Q: The target is a PH domain-containing protein from Enterobacteriaceae: MTAINIPELYGRDFLVNFDTVKYIQVSDNEDCGDLIITFTDESRLVISVGLDRDEALGWLESIYRVLAPAAFTSKNKLWR
The starting binder is an antibody Fv: VH: EVQLVESGGGLIQPGGSLRLSCAASGLDVRNNEFSWVRQAPGKGLEWVSVLYLFGNTNYAGSVKGRFTISRDNSKNTLYLQMNSLRAEDTAVYYCARVRYMGAMDVWGQGTTVTVSS VL: DIQMTQSPSSLSASVGDRVTITCRASQSVGSRLNWYQQKPGKAPKLLIYAASKLQSGVPSRFSGSGSGTDFTLTISSLQPEDFATYYCQQSDFFSPWTFGPGTKVDIK

Folding the sequences together gives this model.
């Protein structure tokens, strides 16, 4: 089980089990700092982690750095 | 509104140790990424270390194994532990908040470390 | 590790001039390239991030371009407050980060 603590910006901490996460999206709204987590059962969780899209993208980068170190035997082009 | 204030600089002999502090206000250290950057007198900027959001770290080759970046969330403070100090570590040390693409958008005013016999 | 160079190392310019500073990485960094301004005795200030995005509160006369290994900072019409040293910085996802050596912009 890979659990990551994601604190909501003015709210609660969410301990998310990433074994059950299907994918994460960031809103295309520049003024929205939300992570949109879709689970394997198709349920969704929206966590506001910042005030703008760049803050949410930074969180996505950080999550990816933690979850995929074993998958980086060939460097991933997505983050370059 | 958002501020970073470094402290703990001073004069130290080669081989000594020193811990720098970076006190944050207007943001939570637990929810942010941070970097240390140094500047020797009359020289350019040199990246020292980064602390990523979930505790991963990276270091410049010149300090790896001697310096440790860390944080204390309860004190809202970032640290740089510097061991086995050398004359070439003499610099102004800045802490900076890191956001998307490793951009350092908030900087402290710096604290001076002098390593001299 | 990724080495960064900047050109020129220094330049003299007049108020109103268009100033172009280049930065080159020894290997591709994609768009992970940031630009900073530093005045004597002051902390650096972020100008441009992700190669071309203007930081909030930075005047629109500053712009950035490039990707991969070659990057440019442009000041479209130099102002008295722009006399400073400019640094590029790569933030590769895996490699240690590095700054360029800086470009000093002086009054002519």
């Amino acid at each position: 089980m890979t659990a990551i603590n994601i604190p909501e910006l003015y709210g609660r901490d969410f301990l998310v089990n990433f074994d059950t996460v299907k994918y994460i999206q960031v809103s295309d709204n520049e003024d929205c700092g939300d992570l949109i987590i879709t689970f394997t059962d198709e349920s969704r969780l929206v966590i506001s982690v910042g005030l703008d899209r760049d803050e949410a993208l930074g969180w996505l980068e950080s999550i990816y750095r933690v979850l995929a170190p074993a998958a980086f035997t060939s460097k991933n082009k997505l983050w370059r | 509104e958002v501020q970073l204030v470094e402290s703990g600089g001073g004069l130290i002999q080669p081989g000594g140790s020193l811990r720098l502090s970076c006190a944050a206000s207007g943001l939570d250290v637990r929810n942010n990424e941070f970097s240390w950057v140094r500047q020797a007198p009359g020289k350019g900027l040199e990246w020292v270390s980064v602390l990523y959001l979930f505790g991963n770290t990276n270091y410049a080759g010149s300090v790896k194994g001697r310096f440790t970046i860390s944080r204390d969330n309860s004190k809202n403070t970032l640290y740089l532990q510097m061991n086995s100090l050398r004359a070439e570590d003499t610099a102004v040390y800045y802490c900076a908040r890191v956001r998307y693409m490793g951009a350092m958008d908030v900087w402290g005013q710096g604290t001076t470390v002098t390593v001299s016999s | 590790d990724i080495q960064m160079t900047q050109s020129p190392s220094s330049l003299s310019a007049s108020v109103g001039d268009r100033v172009t500073i280049t930065c080159r990485a020894s290997q591709s960094v994609g768009s992970r390239l940031n630009w900073y301004q530093q005045k004597p005795g002051k902390a650096p200030k972020l100008l441009i991030y992700a190669a071309s995005k203007l930081q909030s509160g930075v005047p629109s006369r500053f712009s950035g371009s490039g990707s991969g290994t070659d990057f440019t900072l442009t000041i479209s019409s130099l102002q008295p407050e722009d006399f400073a040293t400019y640094y590029c910085q790569q933030s590769d996802f895996f490699s240690p980060w590095t700054f360029g050596p800086g470009t000093k912009v002086d009054i002519k």
How does it sit?

A: Mostly along the target's helical stretch from Asp54 to Val66. H: and L: mark the binder's heavy and light chains, each numbered sequentially; unprefixed residues are the target's. H:Phe54 covers a hydrophobic patch around Trp59, H:Tyr100 lies against Asp54 and Leu57, and H:Arg99 and L:Arg32 pair with Asp52 and Glu61. CDR-L3 reaches Tyr64, Arg65 and the target's C-terminal end. All structures and outcomes here are model predictions, so experiments might show otherwise.

Q: How would changing H:Phe54 to Leu, in CDR-H2, affect the interaction?

A: It is predicted to strengthen it, and this mutant becomes the current lead. Leucine keeps the ring's contacts with Ile4, Trp59, Ser62, Ile63 and Val66 and adds a backbone hydrogen bond to Ser62. A smaller hydrophobic side chain may settle more easily here.

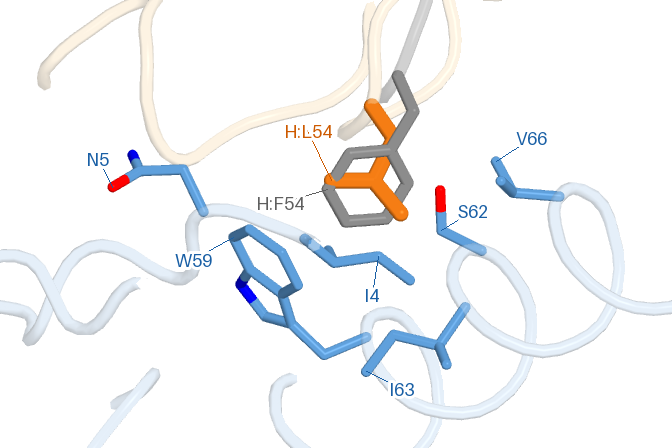
H:Phe54 to Leu near Ile4, Trp59, Ile63 and Val66, with the old side chain gray, the new one orange and target residues blue. Only one of the repeated predictions is pictured each time, with dashes for its possible hydrogen bonds; a bond that most other predictions lack is treated as absent in the text.

Q: Tell me whether H:Glu33 to Asp in CDR-H1, with L:Val29 to Ile in CDR-L1, leaves binding better or worse.

A: Worse, by prediction. Both positions only graze the target, before and after. The H:Leu54 hydrogen bond and a salt bridge from H:Arg97 to Glu55 disappear, but neither change can be singled out.

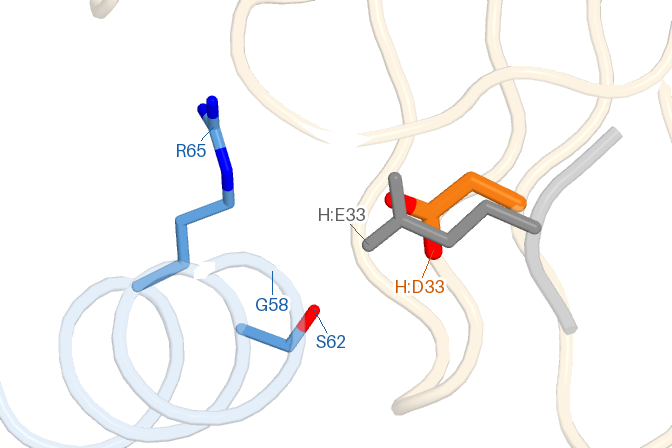
H:Glu33 to Asp beside Gly58, Ser62 and Arg65.

Q: Does L:Gly30 to Asp, in CDR-L1, improve binding, or is it a liability?

A: Neither; it is modelled as neutral and is not kept. Glycine only brushes Arg80, whereas aspartate forms a salt bridge with it. Pairing with a chain's last residue may bring little if that end is mobile and wet.

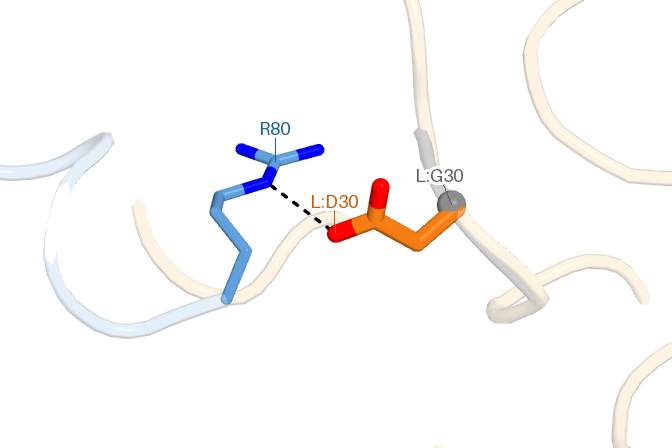
L:Gly30 to Asp next to Arg80.

Q: Does L:Asp92 to Gly, in CDR-L3, undermine what the current lead does well?

A: Yes, predicted binding weakens. The aspartate's salt bridge to Arg80 goes, and glycine offers no lasting contact. H:Arg97 also loses Glu55, so the cost may extend beyond one charge pair, perhaps through a looser loop.

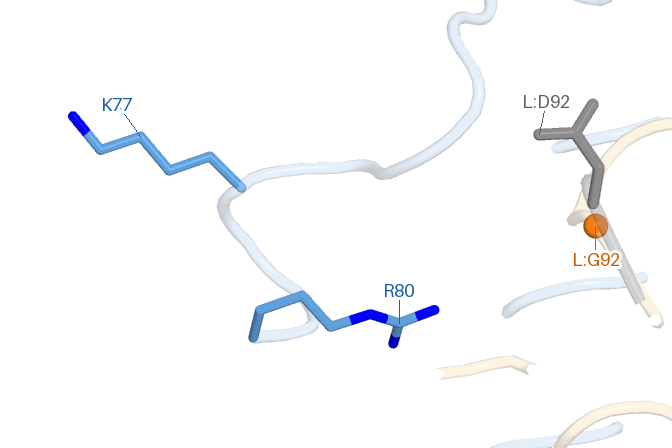
L:Asp92 to Gly near Lys77 and Arg80.

Q: Does the mutant with L:Ser28 to Gly, in CDR-L1, outperform the current lead?

A: No, they are predicted to perform alike, so serine stays. A glancing contact with Arg80 becomes a backbone hydrogen bond, with no evident benefit.

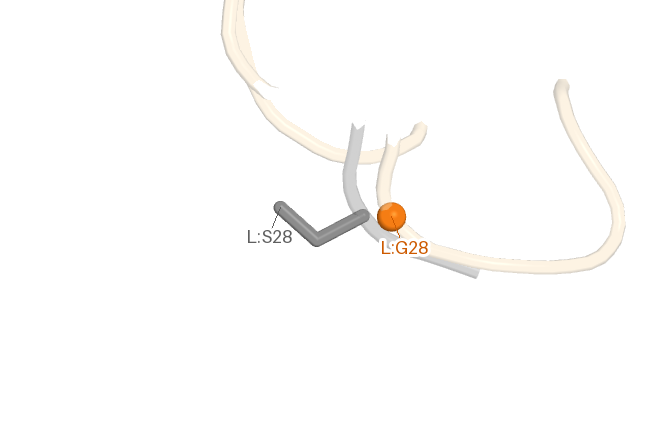
L:Ser28 to Gly, with no target residue close enough to draw.

Q: How would H:Glu33 to Tyr, together with L:Phe94 to Ile in CDR-L3, change the interaction?

A: It is expected to weaken it greatly. In the current lead, H:Glu33 skims Gly58 and Ser62 while L:Phe94 rests against Phe72. The mutant cannot be placed reliably, so contacts cannot tell us whether the bulky tyrosine, the lost phenyl ring or both are responsible.

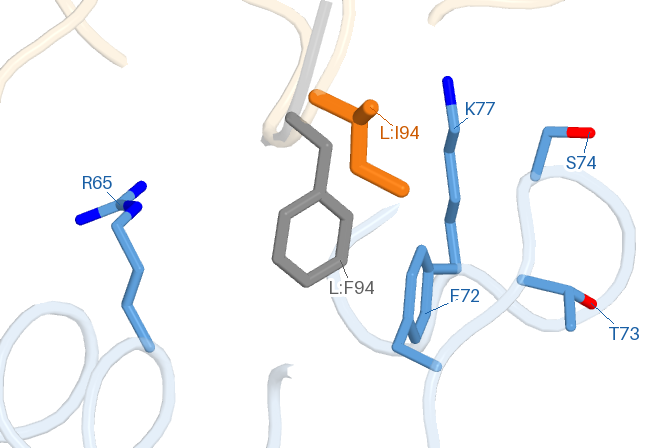
L:Phe94 to Ile, overlaid on the earlier design's pose, near Arg65 and Phe72.

Q: Is binding better or worse with L:Ser31 to Asp in CDR-L1 and L:Phe93 to Leu in CDR-L3?

A: Better in the prediction, and both changes enter the current lead. Neither residue at L:31 holds on to the target. L:Leu93 keeps Glu61, Tyr64 and the backbone hydrogen bond to Arg65, but gives up packing against Arg65 and Trp79, while L:Phe94 moves against Arg65. The smaller residue may make room for its neighbour, though this pair alone cannot assign credit.

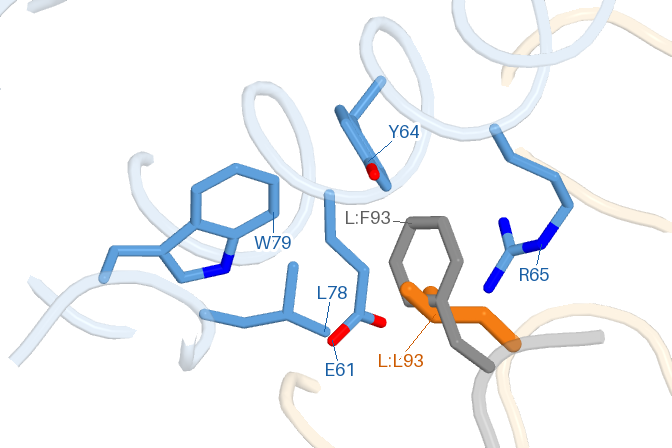
L:Phe93 to Leu among Glu61, Tyr64, Arg65 and Trp79.

Q: Are H:Leu54 to Pro and H:Asn56 to Tyr, both in CDR-H2, an improvement or a liability?

A: A predicted liability. Proline retains Val66 but loses Ile4, Trp59 and Ile63. Tyrosine leans on Arg65, which asparagine hardly reached. Uncovering the hydrophobic patch is the likelier cause.

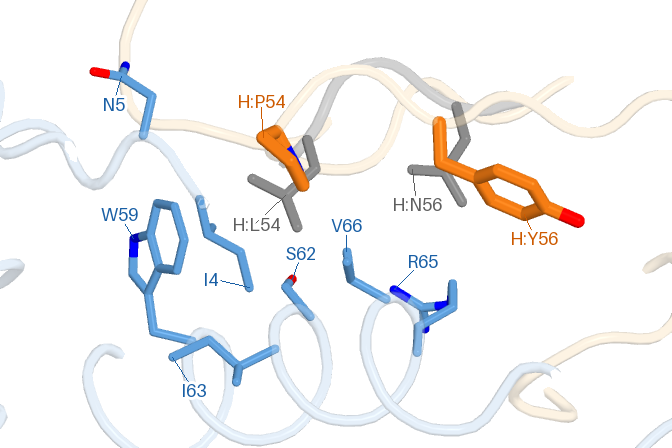
H:Leu54 to Pro and H:Asn56 to Tyr near Ile4, Trp59, Ile63, Arg65 and Val66.

Q: Do H:Arg30 to Gly in CDR-H1 and H:Met101 to Ser in CDR-H3 undermine the current lead?

A: Yes, they lower its predicted binding. Glycine cannot replace the arginine's salt bridge to Asp13, and the backbone hydrogen bond from H:101 to Glu61 fades to a faint contact. H:Arg99 also loses Glu55. Any of these polar losses could matter.

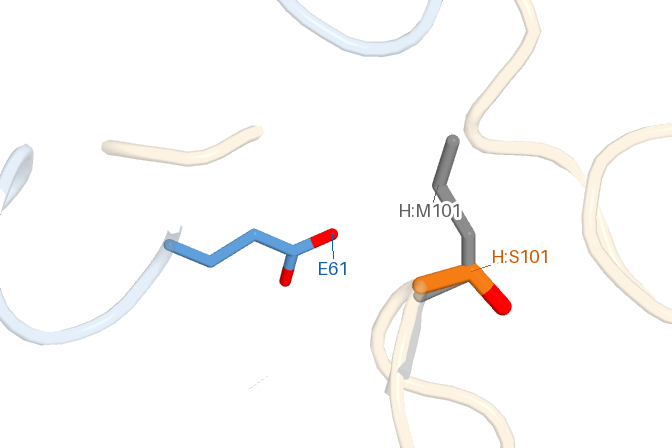
H:Met101 to Ser beside Glu61.

Q: Does the mutant with H:Leu53 to Phe in CDR-H2 and L:Phe94 to Trp outperform the current lead?

A: No, their computed binding is similar, and neither change is kept. H:Phe53 adds Gly58 to leucine's contacts with Trp59 and Ser62. L:Trp94 trades Arg65 and Ala68 for Tyr64 and Ala70. The larger rings seem to fit without net gain.

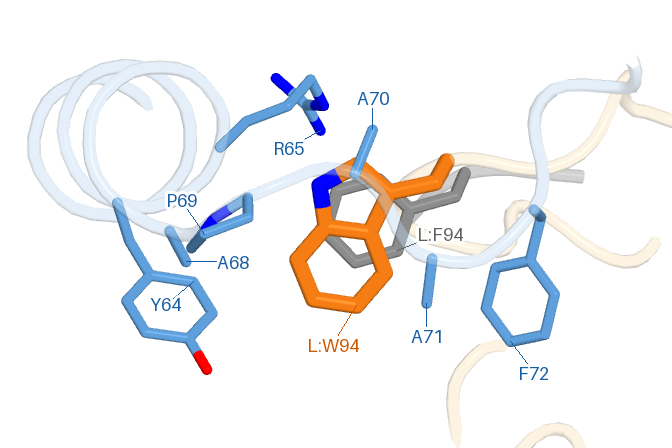
L:Phe94 to Trp near Tyr64, Arg65, Ala68 and Ala70.

Q: How would H:Leu53 to Tyr, with H:Tyr100 to Trp in CDR-H3, change the interaction?

A: The predictions suggest it wouldn't, so the current lead stands. H:Tyr53 also adds Gly58. H:Trp100 keeps Asp54 and Leu57, lets go of Trp79, reaches Gly58 and Arg80, and hydrogen-bonds to Glu61. Broader contact need not mean a better fit.

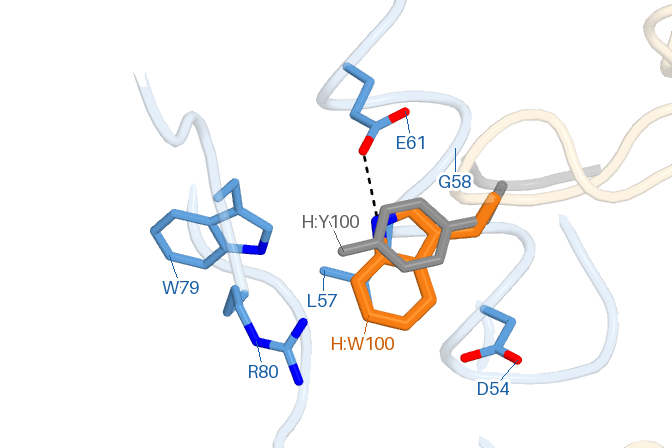
H:Tyr100 to Trp near Asp54, Leu57, Glu61 and Trp79.

Q: Tell me whether H:Tyr52 to Trp, in CDR-H2, leaves binding better or worse.

A: Far worse, as modelled. Tyrosine lies against Arg65, whose flat charged group and long stem suit an aromatic partner. With tryptophan, no dependable binding arrangement emerges. The double ring may be too large here.

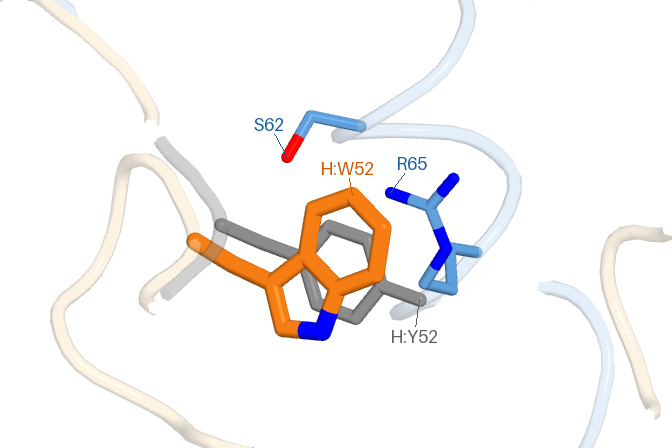
H:Tyr52 to Trp, overlaid on the earlier design's pose, beside Ser62 and Arg65.

Q: Does L:Leu93 to Trp improve binding, or is it a liability?

A: It's a predicted liability. Tryptophan keeps leucine's contacts and adds packing against Arg65, so the contacts alone don't explain the drop. This position may simply prefer less bulk.

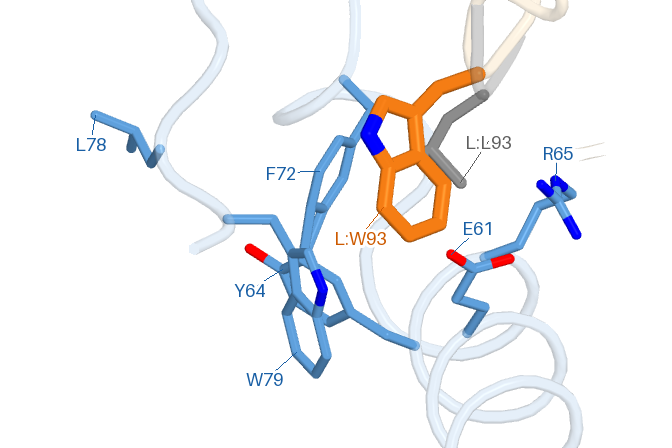
L:Leu93 to Trp among Glu61, Tyr64 and Arg65.

Q: Do H:Arg99 to Gln and H:Tyr100 to Lys, both in CDR-H3, undermine the current lead?

A: Yes, severely, according to the prediction. Arginine bridges Asp52, Asp54 and Glu55, whereas neutral glutamine holds none of them. Lysine pairs with Asp54 but loses tyrosine's contacts with Leu57 and Trp79, and the binder shifts. The new charge apparently cannot replace the arginine and ring together.

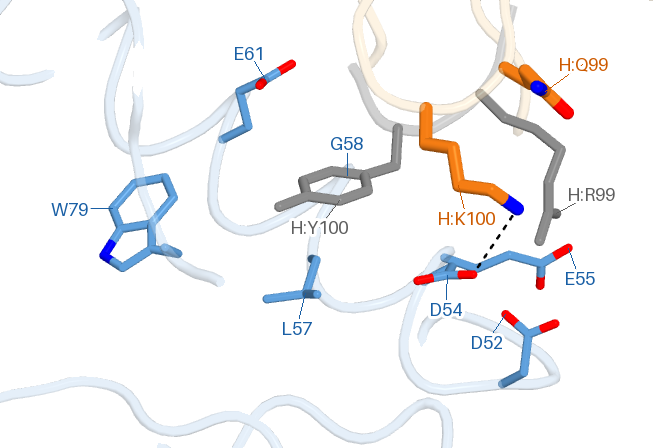
H:Arg99 to Gln and H:Tyr100 to Lys near Asp52, Asp54, Glu55 and Leu57.

Q: Does the mutant with H:Tyr52 to Phe and L:Asp31 to Ser outperform the current lead?

A: No, they are expected to bind alike, and it is set aside. Phenylalanine meets Arg65 as tyrosine does, so the hydroxyl looks dispensable. L:31 stays out of steady contact, suggesting that L:Leu93 supplied the earlier gain.

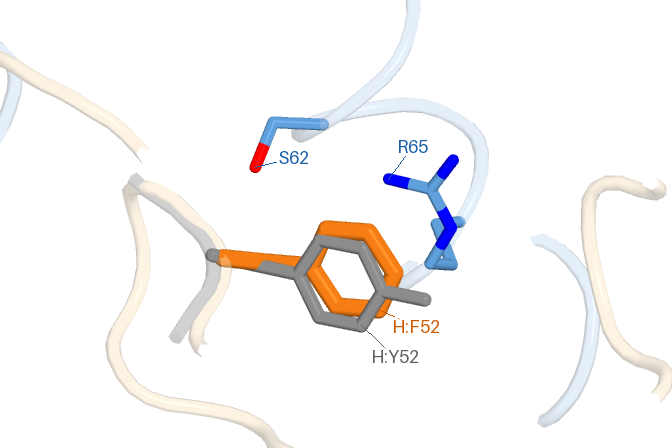
H:Tyr52 to Phe beside Ser62 and Arg65.

Q: How would H:Leu54 to Phe with L:Leu93 to Phe change the interaction?

A: It would weaken it, the model predicts. H:Phe54 regains Ser62, and L:Phe93 regains packing with Arg65 and Trp79, while L:Phe94 loses Arg65. Restoring these starting residues supports the idea that leucines fit better despite touching less.

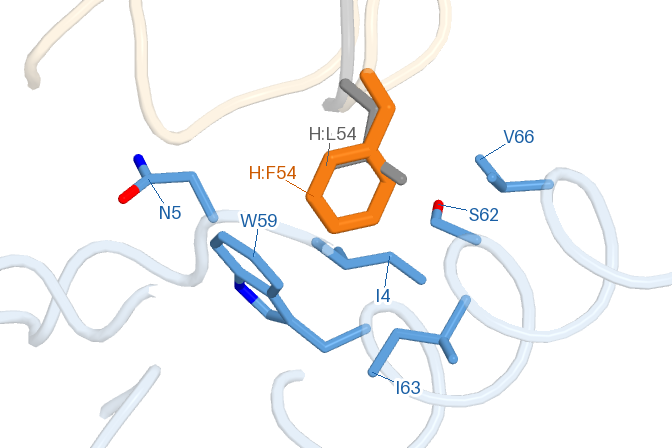
H:Leu54 to Phe near Ile4, Trp59, Ser62, Ile63 and Val66.

Q: Does the framework change L:Tyr49 to Asn leave binding better or worse?

A: Neither; predicted binding looks about equal, and tyrosine stays. Its packing and hydrogen bond with Asp54 vanish, but L:Lys53 forms a salt bridge to that residue, which may compensate.

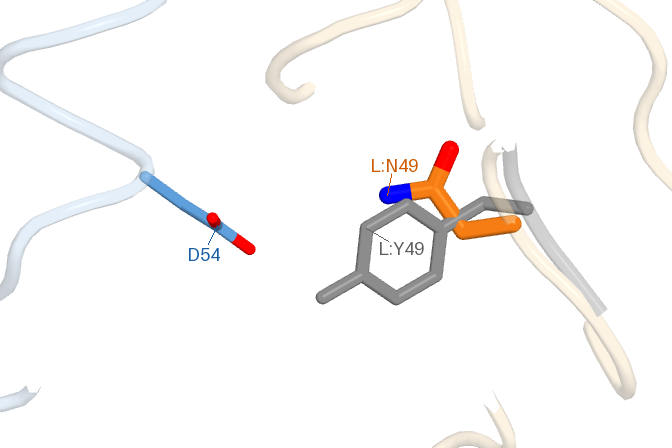
L:Tyr49 to Asn near Asp54.

Q: Is H:Asn31 to Leu in CDR-H1, with H:Tyr52 to Phe, an improvement or a liability?

A: A predicted improvement, and both changes are kept. Asparagine only brushes Pro7, Leu9 and Trp59, while leucine settles against Pro7, a natural nonpolar partner. H:Phe52 retains Arg65. Since that change appeared in a neutral mutant earlier, leucine is the likelier contributor, though it is never tried alone.

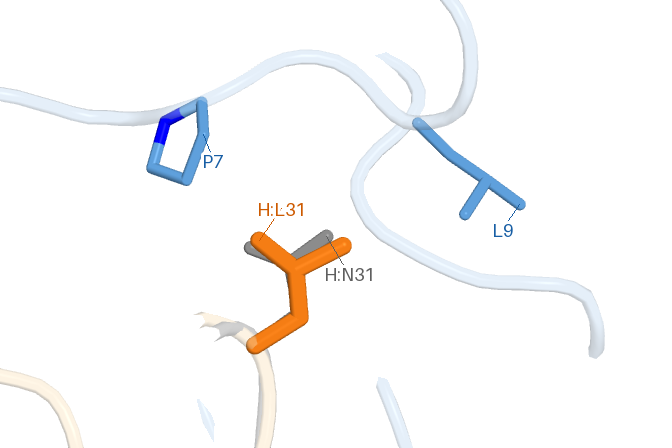
H:Asn31 to Leu beside Pro7 and Leu9.

Q: Which design comes out best overall?

A: That last mutant, carrying H:Leu31, H:Phe52, H:Leu54, L:Asp31 and L:Leu93. It is predicted to bind far better than the start, with a confidently modelled interface: VH: EVQLVESGGGLIQPGGSLRLSCAASGLDVRLNEFSWVRQAPGKGLEWVSVLFLLGNTNYAGSVKGRFTISRDNSKNTLYLQMNSLRAEDTAVYYCARVRYMGAMDVWGQGTTVTVSS VL: DIQMTQSPSSLSASVGDRVTITCRASQSVGDRLNWYQQKPGKAPKLLIYAASKLQSGVPSRFSGSGSGTDFTLTISSLQPEDFATYYCQQSDLFSPWTFGPGTKVDIK

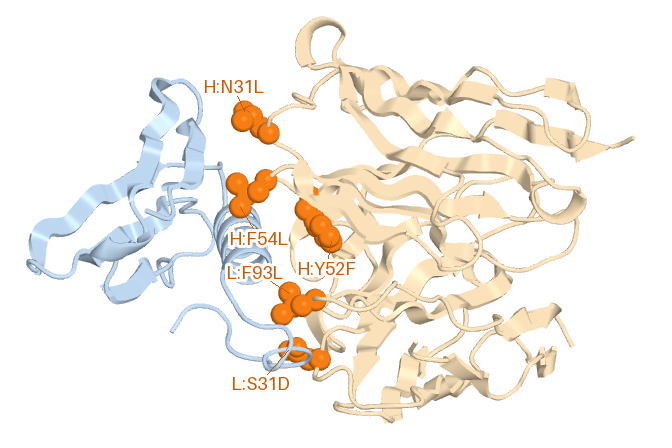
The final complex, with the target pale blue, the binder pale orange and side chains that differ from the start as orange spheres.

Q: What does this target want from a binder?

A: The predictions favor moderately sized hydrophobic side chains: leucine at H:54 over Ile4, Trp59, Ile63 and Val66, and probably leucine at L:93 against Tyr64 and at H:31 against Pro7. Arg65 suits a single aromatic ring at H:52, with L:Phe94 also alongside.

They favor keeping H:Arg99 facing the acidic Asp52 and Glu55, with an aromatic at H:100 over Leu57. H:Arg30 toward Asp13 and L:Asp92 also look worth preserving. L:Arg32 pairs with Glu61 in both the starting and final designs, but is never varied.

They argue against tryptophan at H:52 or L:93 and against stripping the CDR-H3 arginine and ring together. Proline at H:54 and replacements for H:Glu33 are suspect, though seen only in paired changes. Extra CDR-L1 bonds to Arg80 and larger rings at H:53 bring no predicted gain in these mutants, so fit appears to count for more than added contact.